Nanobody substitutions at the surface of ribonuclease HII

The target is ribonuclease HII from Chloroflexota, an enzyme that cleaves the RNA strand of RNA-DNA hybrids. Its site consists of an exposed strand edge, neighbouring helices and a few loop residues.

Target sequence: MPFRFDGSQQYSCEHGFRLLPKTARVLPDFSIETEIANGSNLLVAGVDEVGRGTLAGPVVAAAAILPGPVPTEYKELVNDSKLLSAAQREKAFAWLIDWCVGYGVGACTSDEIDSMGIVPATRQAMSRAIAELEPPPDHLLIDAVELGAVAIPQTSMIRADSRSQSAAAASIIAKVTRDKLMVSVFDVEYPGYGFAAHKGYGTAGHISALKKLGASPIHRHSFKPVAVVLGTSD

Starting nanobody (VHH, 118 residues): QVQLVESGGGLVQPGGSLRLSCVDSRSISDILASNWYRQAPGKERELVAALTPSGRTSYADSVKGRFTISRDNAKNTVYLQMRDLKPEDTAVYYCNLFLFGGSIQFPWGQGTQVTVSS

Folding the sequences together gives this model.
């Protein structure tokens, strides 16, 4: 595998006999959903999560069912949430929650993450998001995860949020929801850690605040940088 | 299922006061934020005030010092006290809760109209 093409390879006429596209980035589309449906009237939900790697706050997942391909005027906005500005994500979010057939948001708290571990907690957050969907989906599109406890047929693929508009929509909904929580709730409740800026990620400023103030109730005590500060790491 | 009912809107002269109420249908133990938004004709819905469970508040710059959000837990009611009202405060006001109990939900009320005119 290390000697193979992957989806990230850039193509250029200057580098050989194959014609390579000049653009650095391909937008997600609706072709995967269309192939899954295969002429049937199936409801396909994209699923994605955010906040697996943060030192504080919940892991958040979203699931979204789209009525069809994203209209041309919104194609640039319904993209991998990491590639959008905060303003672009907010605009996309506001439009998506009105336009989706349905969406759901699930989460696991820092306490749940400490109890069950981040991988099971992420799966649980996704299951909770899927359970909120109305109507229920016929098929799931998920980024490189299989949900063994969920009976709905699934397609698991690497970087689903950059390939599928449904997964991109879910990534936006999850990101905007978690950011609102970190900025509007937790930064207000637990001032001094910088949650509004770093959203709970382990920046130098966050580590400094953690050393000065100790852990807040929303810190993930099982995560090594937090455990070190608390003196519970070996 | 959470149901939100707003009341207290109406017509008021500039400089006047109104108190909006939002009653929810269940216990507030899941609530991580109680919010008031507003939407003027032709504009996007904007956050006006937020209240956390510990009683901390935040306000939009345009209403800071004039509006106060509060909650009465015994009555399951969130209030928005509006003072020194201006014509630019004219909007439909929406109550919104940020709920967190495994799933995340953002229930909205149907809105109450506030009109500030002479």
């Amino acid at each position: 595998m290390p000697f193979r093409f992957d989806g990230s390879q850039q193509y250029s006429c200057e580098h050989g006999f194959r014609l390579l596209p000049k653009t650095a980035r391909v937008l997600p589309d609706f072709s995967i959903e269309t192939e899954i449906a295969n002429g049937s009237n199936l409801l396909v939900a994209g699923v994605d999560e955010v906040g697996r790697g943060t030192l504080a706050g919940p892991v958040v997942a979203a699931a979204a069912i789209l009525p069809g391909p994203v209209p041309t005027e919104y194609k640039e906005l319904v993209n991998d949430s990491k590639l959008l500005s905060a303003a672009q994500r907010e605009k996309a979010f506001a439009w998506l929650i009105d336009w989706c057939v349905g969406y759901g948001v699930g989460a696991c708290t820092s306490d749940e993450i400490d109890s069950m571990g981040i991988v099971p907690a992420t799966r649980q957050a996704m299951s909770r998001a899927i359970a909120e969907l109305e109507p229920p989906p016929d098929h799931l599109l998920i980024d490189a995860v299989e949900l063994g406890a969920v009976a709905i047929p699934q397609t698991s693929m690497i970087r689903a949020d950059s390939r599928s508009q449904s997964a991109a929509a879910a990534s936006i909904i999850a990101k905007v929801t978690r950011d609102k929580l970190m900025v509007s709730v937790f930064d207000v409740e637990y001032p001094g850690y910088g949650f509004a800026a770093h959203k709970g990620y382990g920046t130098a400023g966050h580590i400094s605040a953690l050393k000065k103030l100790g852990a807040s109730p929303i810190h993930r005590h099982s995560f090594k940088p937090v455990a070190v500060v608390l003196g519970t790491s070996d | 299922q959470v149901q939100l009912v707003e009341s207290g809107g109406g017509l008021v002269q500039p400089g006047g006061s109104l108190r909006l109420s939002c009653v929810d249908s269940r216990s507030i133990s899941d609530i991580l934020a109680s919010n008031w938004y507003r939407q003027a004709p032709g504009k996007e819905r904007e956050l006006v005030a937020a209240l956390t469970p510990s009683g901390r508040t935040s306000y939009a710059d345009s209403v800071k010092g004039r509006f106060t959000i509060s909650r009465d837990n015994a009555k399951n009611t969130v209030y928005l006290q509006m003072r020194d009202l201006k014509p630019e405060d004219t909007a439909v006001y929406y109550c919104n809760l940020f709920l967190f109990g495994g799933s995340i939900q953002f229930p909205w009320g149907q809105g109450t109209q506030v009109t500030v005119s002479s």

All structures and binding effects here are evaluated in silico, not measured. Numbering is sequential along each chain and follows no antibody scheme.

In the starting complex, the binder's CDR3 lies along the strand, with Gly102 and Ile104 making backbone hydrogen bonds to target Ala107 and Val105. Its Ser103 and Gln105 hydrogen-bond to target Glu132. Binder Phe100 rests on target Ala107 and Thr109, while binder Phe98 and Phe106 meet the target helix bearing Thr177, Lys180 and Leu181. CDR2 residues Thr52, Ser54 and Arg56 gather around target Val188 and Glu189. Each variant is built on the best design so far, called the template, and compared with it. All substitutions are in the binder.

1. Carrying p.Ser103Gly, the binder is predicted to bind about as well as the template. This CDR3 serine hydrogen-bonds to target Glu132 and lies against it, whereas glycine only grazes target Val105, Gly106 and Glu132. The serine's bond appears to be worth little, as is common where water competes for polar groups. The template keeps Ser103.

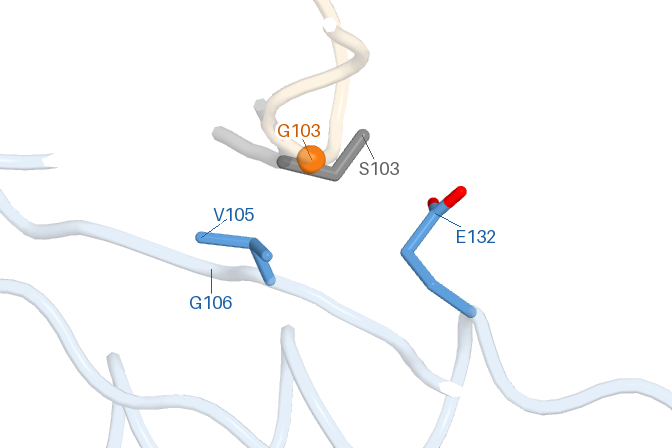
Close-up of p.Ser103Gly, with the old side chain in gray, the new residue in orange and target Val105, Gly106 and Glu132 in blue. Each close-up shows one of several predicted models, with close polar atoms joined by dashes; some don't hold up in repeat predictions, and the text doesn't count them.

2. When p.Gly102Ile/p.Ile104Val is modeled, the stability of the complex is essentially unaffected. In CDR3, Ile102 gives up the backbone bond to target Ala107 and just brushes target Arg128. The shorter Val104 stays bonded to target Val105 but no longer reaches target Val60 or Thr177, while binder Phe106 gains contact with target Lys180. Losses and gains may offset each other, though the two substitutions cannot be judged separately. Neither is kept.

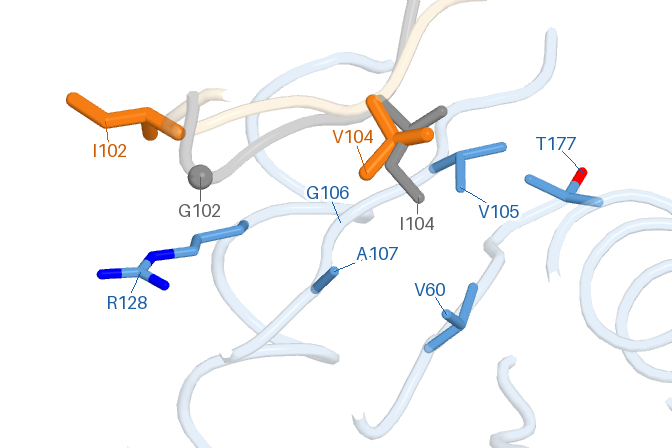
Close-up of p.Gly102Ile/p.Ile104Val with target Val60, Val105, Ala107, Arg128 and Thr177.

3. A quick look at p.Thr52Phe: it is predicted to help binding. Threonine at this CDR2 position touches target Val188 and Glu189, and phenylalanine extends the contact to target Val185. The ring probably covers the nonpolar patch formed by these valines better than a small polar side chain can. Among other shifts, binder Phe106 settles against target Lys180 and Leu181, and binder Ser103 loses its bond to target Glu132. This variant becomes the template.

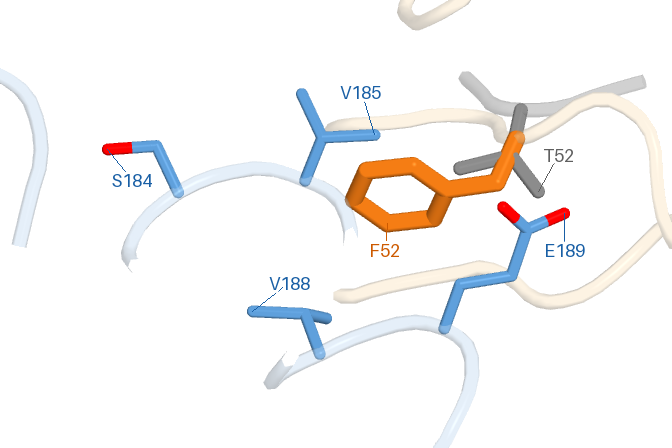
Close-up of p.Thr52Phe with target Ser184, Val185, Val188 and Glu189.

4. Should p.Phe52Lys be adopted, the target is expected to be held far more weakly. The template's ring sits on target Val185, Val188 and Glu189, but the lysine variant cannot be placed reliably, so its contacts are unknown. Although lysine could in principle pair with that glutamate, a flexible, charged chain is presumably a poor cover for the valines. Phe52 stays.

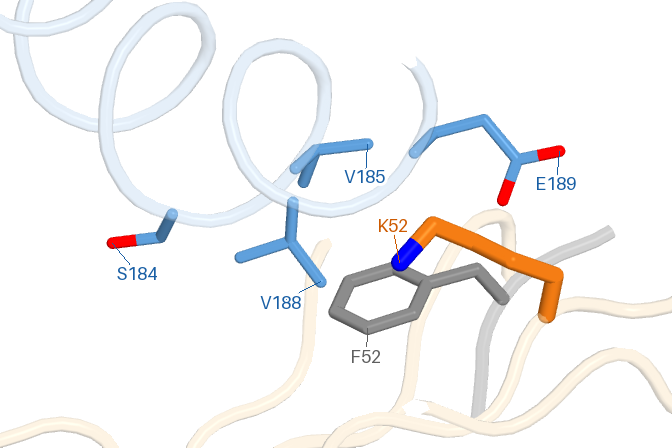
Close-up of p.Phe52Lys with target Ser184, Val185, Val188 and Glu189.

5. With p.Phe100Tyr, the binder is about level with the template in predicted binding. The CDR3 ring still lies on target Ala107 and Thr109. It adds hydrogen bonds to their backbone and to target Glu112, but leaves target Pro58. The new bonds may only repay that loss and the cost of stripping water from the hydroxyl. The template keeps Phe100.

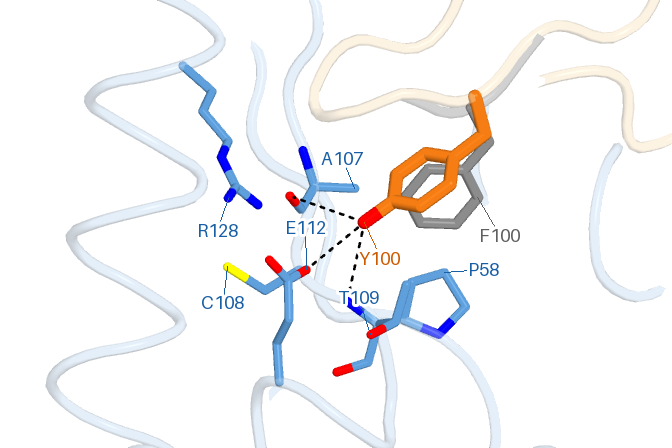
Close-up of p.Phe100Tyr with target Pro58, Ala107, Thr109 and Glu112.

6. When p.Phe52Gly is modeled, the complex is destabilized. Without a side chain, position 52 loses target Val185 and Val188 and scarcely reaches target Glu189. Binder Leu32 and Ala33 now touch target Val185, and binder Pro53 meets target Glu189, but these contacts apparently cannot replace the ring. The substitution is dropped.

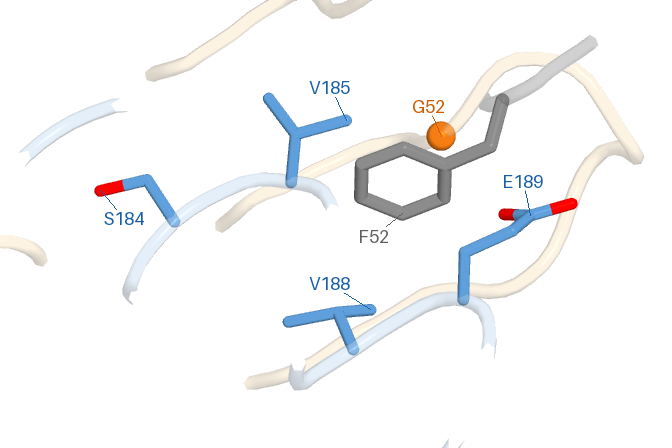
Close-up of p.Phe52Gly with target Ser184, Val185, Val188 and Glu189.

7. In brief, p.Phe52Ile is predicted to hurt binding. Isoleucine touches the same target residues as phenylalanine: Val185, Val188 and Glu189. Some contacts appear elsewhere, but binder Ser54 loses its backbone bond to target Glu189, and binder Phe98 and Phe100 part from target Ser184 and Pro58, respectively. Being nonpolar seems insufficient here, and a flat ring may seat the interface better than a branched chain. Phe52 is retained.

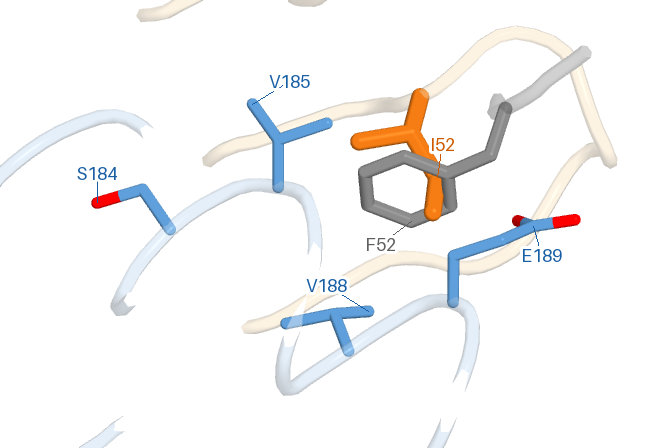
Close-up of p.Phe52Ile with target Ser184, Val185, Val188 and Glu189.

8. Should p.Ser103Met be adopted, the computed hold on the target weakens. Methionine lies against target Glu132, as serine does, and binder Ile104 gains target Leu181. However, the backbone bonds from binder Gly102 to target Ala107 and from binder Ser54 to target Glu189 disappear. The longer side chain may nudge CDR3 out of its alignment with the strand. The template is unchanged.

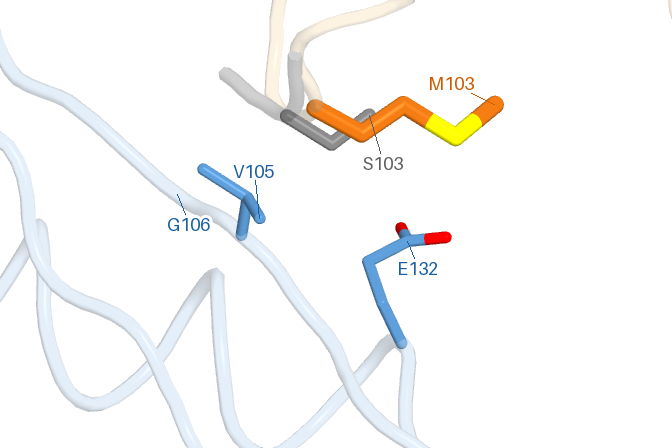
Close-up of p.Ser103Met with target Val105, Gly106 and Glu132.

9. Carrying p.Gly102Pro, the binder improves on the template in predicted binding. Proline keeps the backbone bond to target Ala107, which it can accept through its carbonyl, and adds contact with target Arg128. Elsewhere, binder Leu32 reaches target Val185 and binder Phe100 reaches target Leu181. Because proline restricts the backbone, it may hold CDR3 in a suitable shape, something glycine or isoleucine would do less well. Pro102 joins Phe52 in the template.

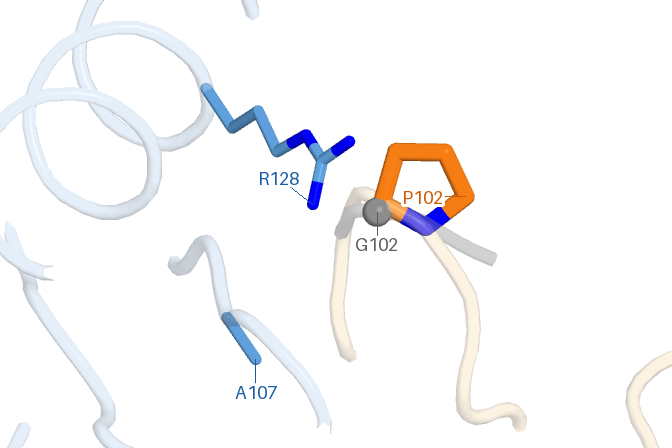
Close-up of p.Gly102Pro with target Ala107 and Arg128.

10. When p.Pro53Ser/p.Ser58Tyr is modeled, the complex is stabilized. In CDR2, Pro53 only skims target Glu189, and Ser53 makes no lasting contact. Tyr58 lies on target Val188, which Ser58 does not engage. Binder Leu47, in the framework, also meets that valine, binder Ala33 meets target Val185, and binder Arg56 moves its hydrogen bond from the backbone of target Val188 to that of Glu189. Fuller burial of the valines is a plausible cause, but Ser53 may contribute by relaxing the loop. Both substitutions enter the template.

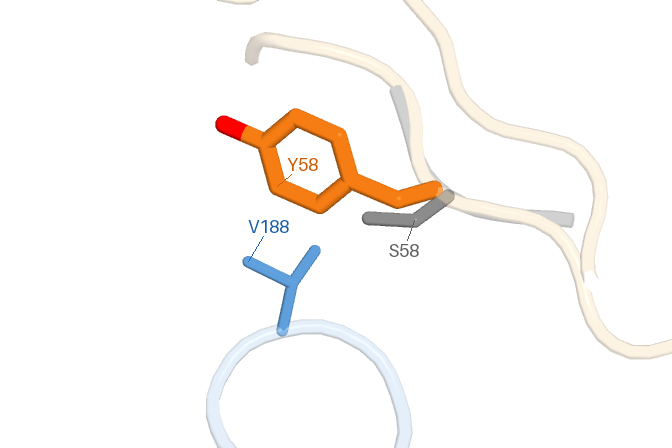
Close-up of p.Ser58Tyr with target Val188, the old binder laid onto the new pose.

11. A quick look at p.Phe100Asp/p.Phe106Ile: it is predicted to hurt binding. In the template's CDR3, Phe100 covers target Pro58, Ala107, Thr109 and Leu181, and Phe106 covers target Thr177, Lys180 and Leu181. Asp100 keeps only a faint touch on target Thr109, and Ile106 has no consistent partner. Uncovering this largely nonpolar surface probably explains the result, though each substitution's share is unknown. Both phenylalanines stay.

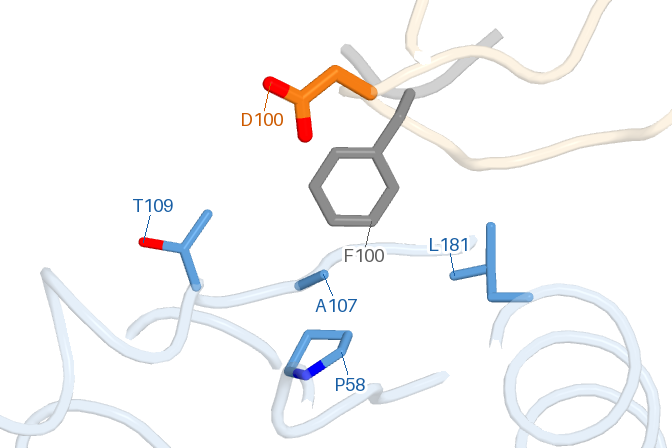
Close-up of p.Phe100Asp with target Pro58, Ala107, Thr109 and Leu181.

12. Should p.Phe52His/p.Ser103Leu be adopted, the target is expected to be held much more weakly. The template has Phe52 on target Val185, Val188 and Glu189, and Ser103 just within reach of target Glu132. The variant yields no trustworthy arrangement, so its contacts cannot explain the result. A more polar ring at 52 and extra bulk at 103 could both be costly, in line with earlier variants. Neither is kept.

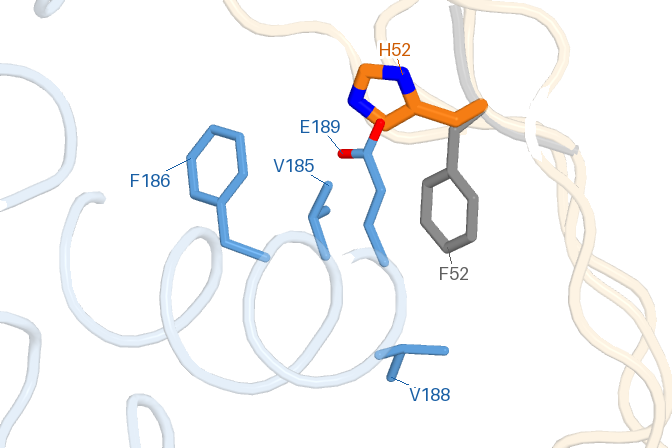
Close-up of p.Phe52His with target Val185, Phe186, Val188 and Glu189, the variant laid onto the earlier design's pose.

13. Carrying p.Ser103Gly on the current template, the binder is roughly unchanged in predicted binding. Serine's marginal contact with target Glu132 gives way to a hydrogen bond from the glycine backbone, and binder Ile104 gains target Thr177. As in variant 1, the serine side chain looks dispensable, yet removing it brings no clear benefit. Ser103 remains.

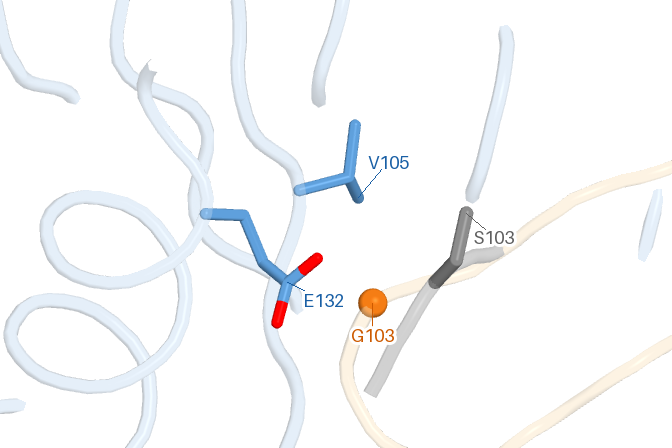
Close-up of p.Ser103Gly with target Val105 and Glu132.

14. When p.Phe52Thr, a return to the starting residue, is modeled, the complex is greatly destabilized. Threonine touches target Val188 and hydrogen-bonds to target Glu189 but misses target Val185. Binder Leu47 also loses target Val188, and binder Phe98 loses target Ser184. Binder Pro102 recovers contacts with target Ala107 and Arg128 that have lapsed in the template, but these do not compensate. The ring appears to support the packing around it, and it is retained.

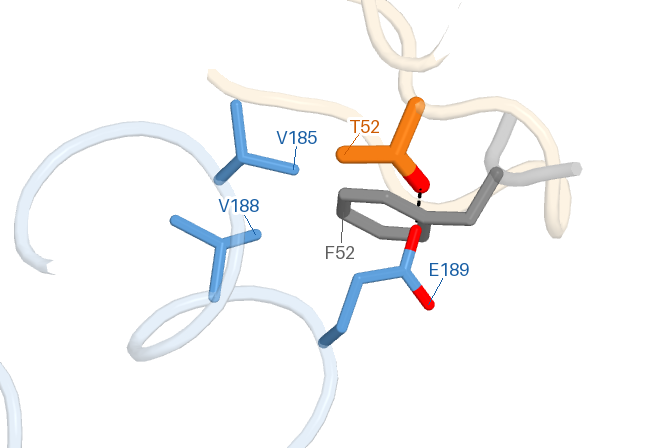
Close-up of p.Phe52Thr with target Val185, Val188 and Glu189.

15. In brief, p.Leu32Met/p.Tyr58Val is predicted to hurt binding. In CDR1, Met32 keeps leucine's contacts with target Val185 and Phe186 and adds target Leu181, while Val58 in CDR2 still touches target Val188. Binder Phe100 loses target Pro58, and binder Ile104 trades target Gly106 for Thr177. These contacts do not clearly explain the decline. Valine may bury less surface than tyrosine, but neither substitution is tested alone. Both are dropped.

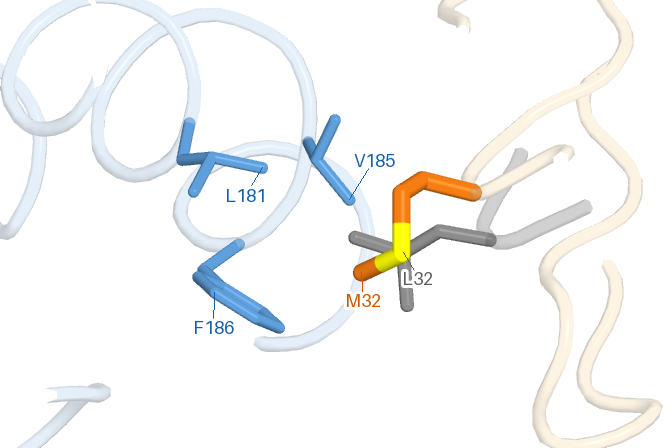
Close-up of p.Leu32Met with target Leu181, Val185 and Phe186.

The best design is variant 10, which carries p.Thr52Phe/p.Pro53Ser/p.Ser58Tyr/p.Gly102Pro. It is predicted to bind far better than the starting nanobody, and its interface is modeled with confidence.

Final sequence: QVQLVESGGGLVQPGGSLRLSCVDSRSISDILASNWYRQAPGKERELVAALFSSGRTYYADSVKGRFTISRDNAKNTVYLQMRDLKPEDTAVYYCNLFLFGPSIQFPWGQGTQVTVSS

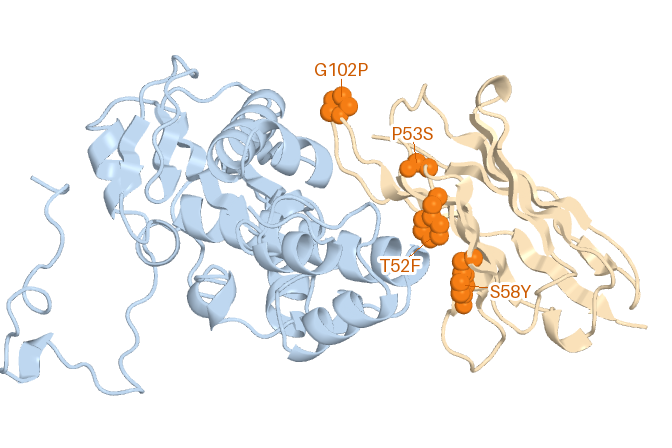
The whole final complex, with the target in pale blue, the binder in pale orange and the side chains that differ from the start as orange spheres.

The predictions favor a binder that covers target Val185 and Val188 with nonpolar side chains. The clearest preference is for phenylalanine at binder position 52, where threonine, glycine, isoleucine and lysine all fare worse. Binder Leu32, Ala33, Leu47 and Tyr58 complete the cover, although the evidence for Tyr58 comes only from paired substitutions. At the rim, binder Ser54 and Arg56 supply hydrogen bonds to target Glu189.

In CDR3, the favored design lays Phe98, Phe100 and Phe106 across the target's helical stretch from Thr177 to Val185 and the surface around Ala107, with binder Ile104 against the strand. Tyrosine is tolerated at binder position 100. Proline is favored at 102, perhaps for loop shape, since it has no firm target contact in the final complex, and serine or glycine suits 103. The predictions argue against replacing Phe52, adding bulk at 103, or removing the rings at 100 and 106 together, and they give little reward for extra hydrogen bonds alone.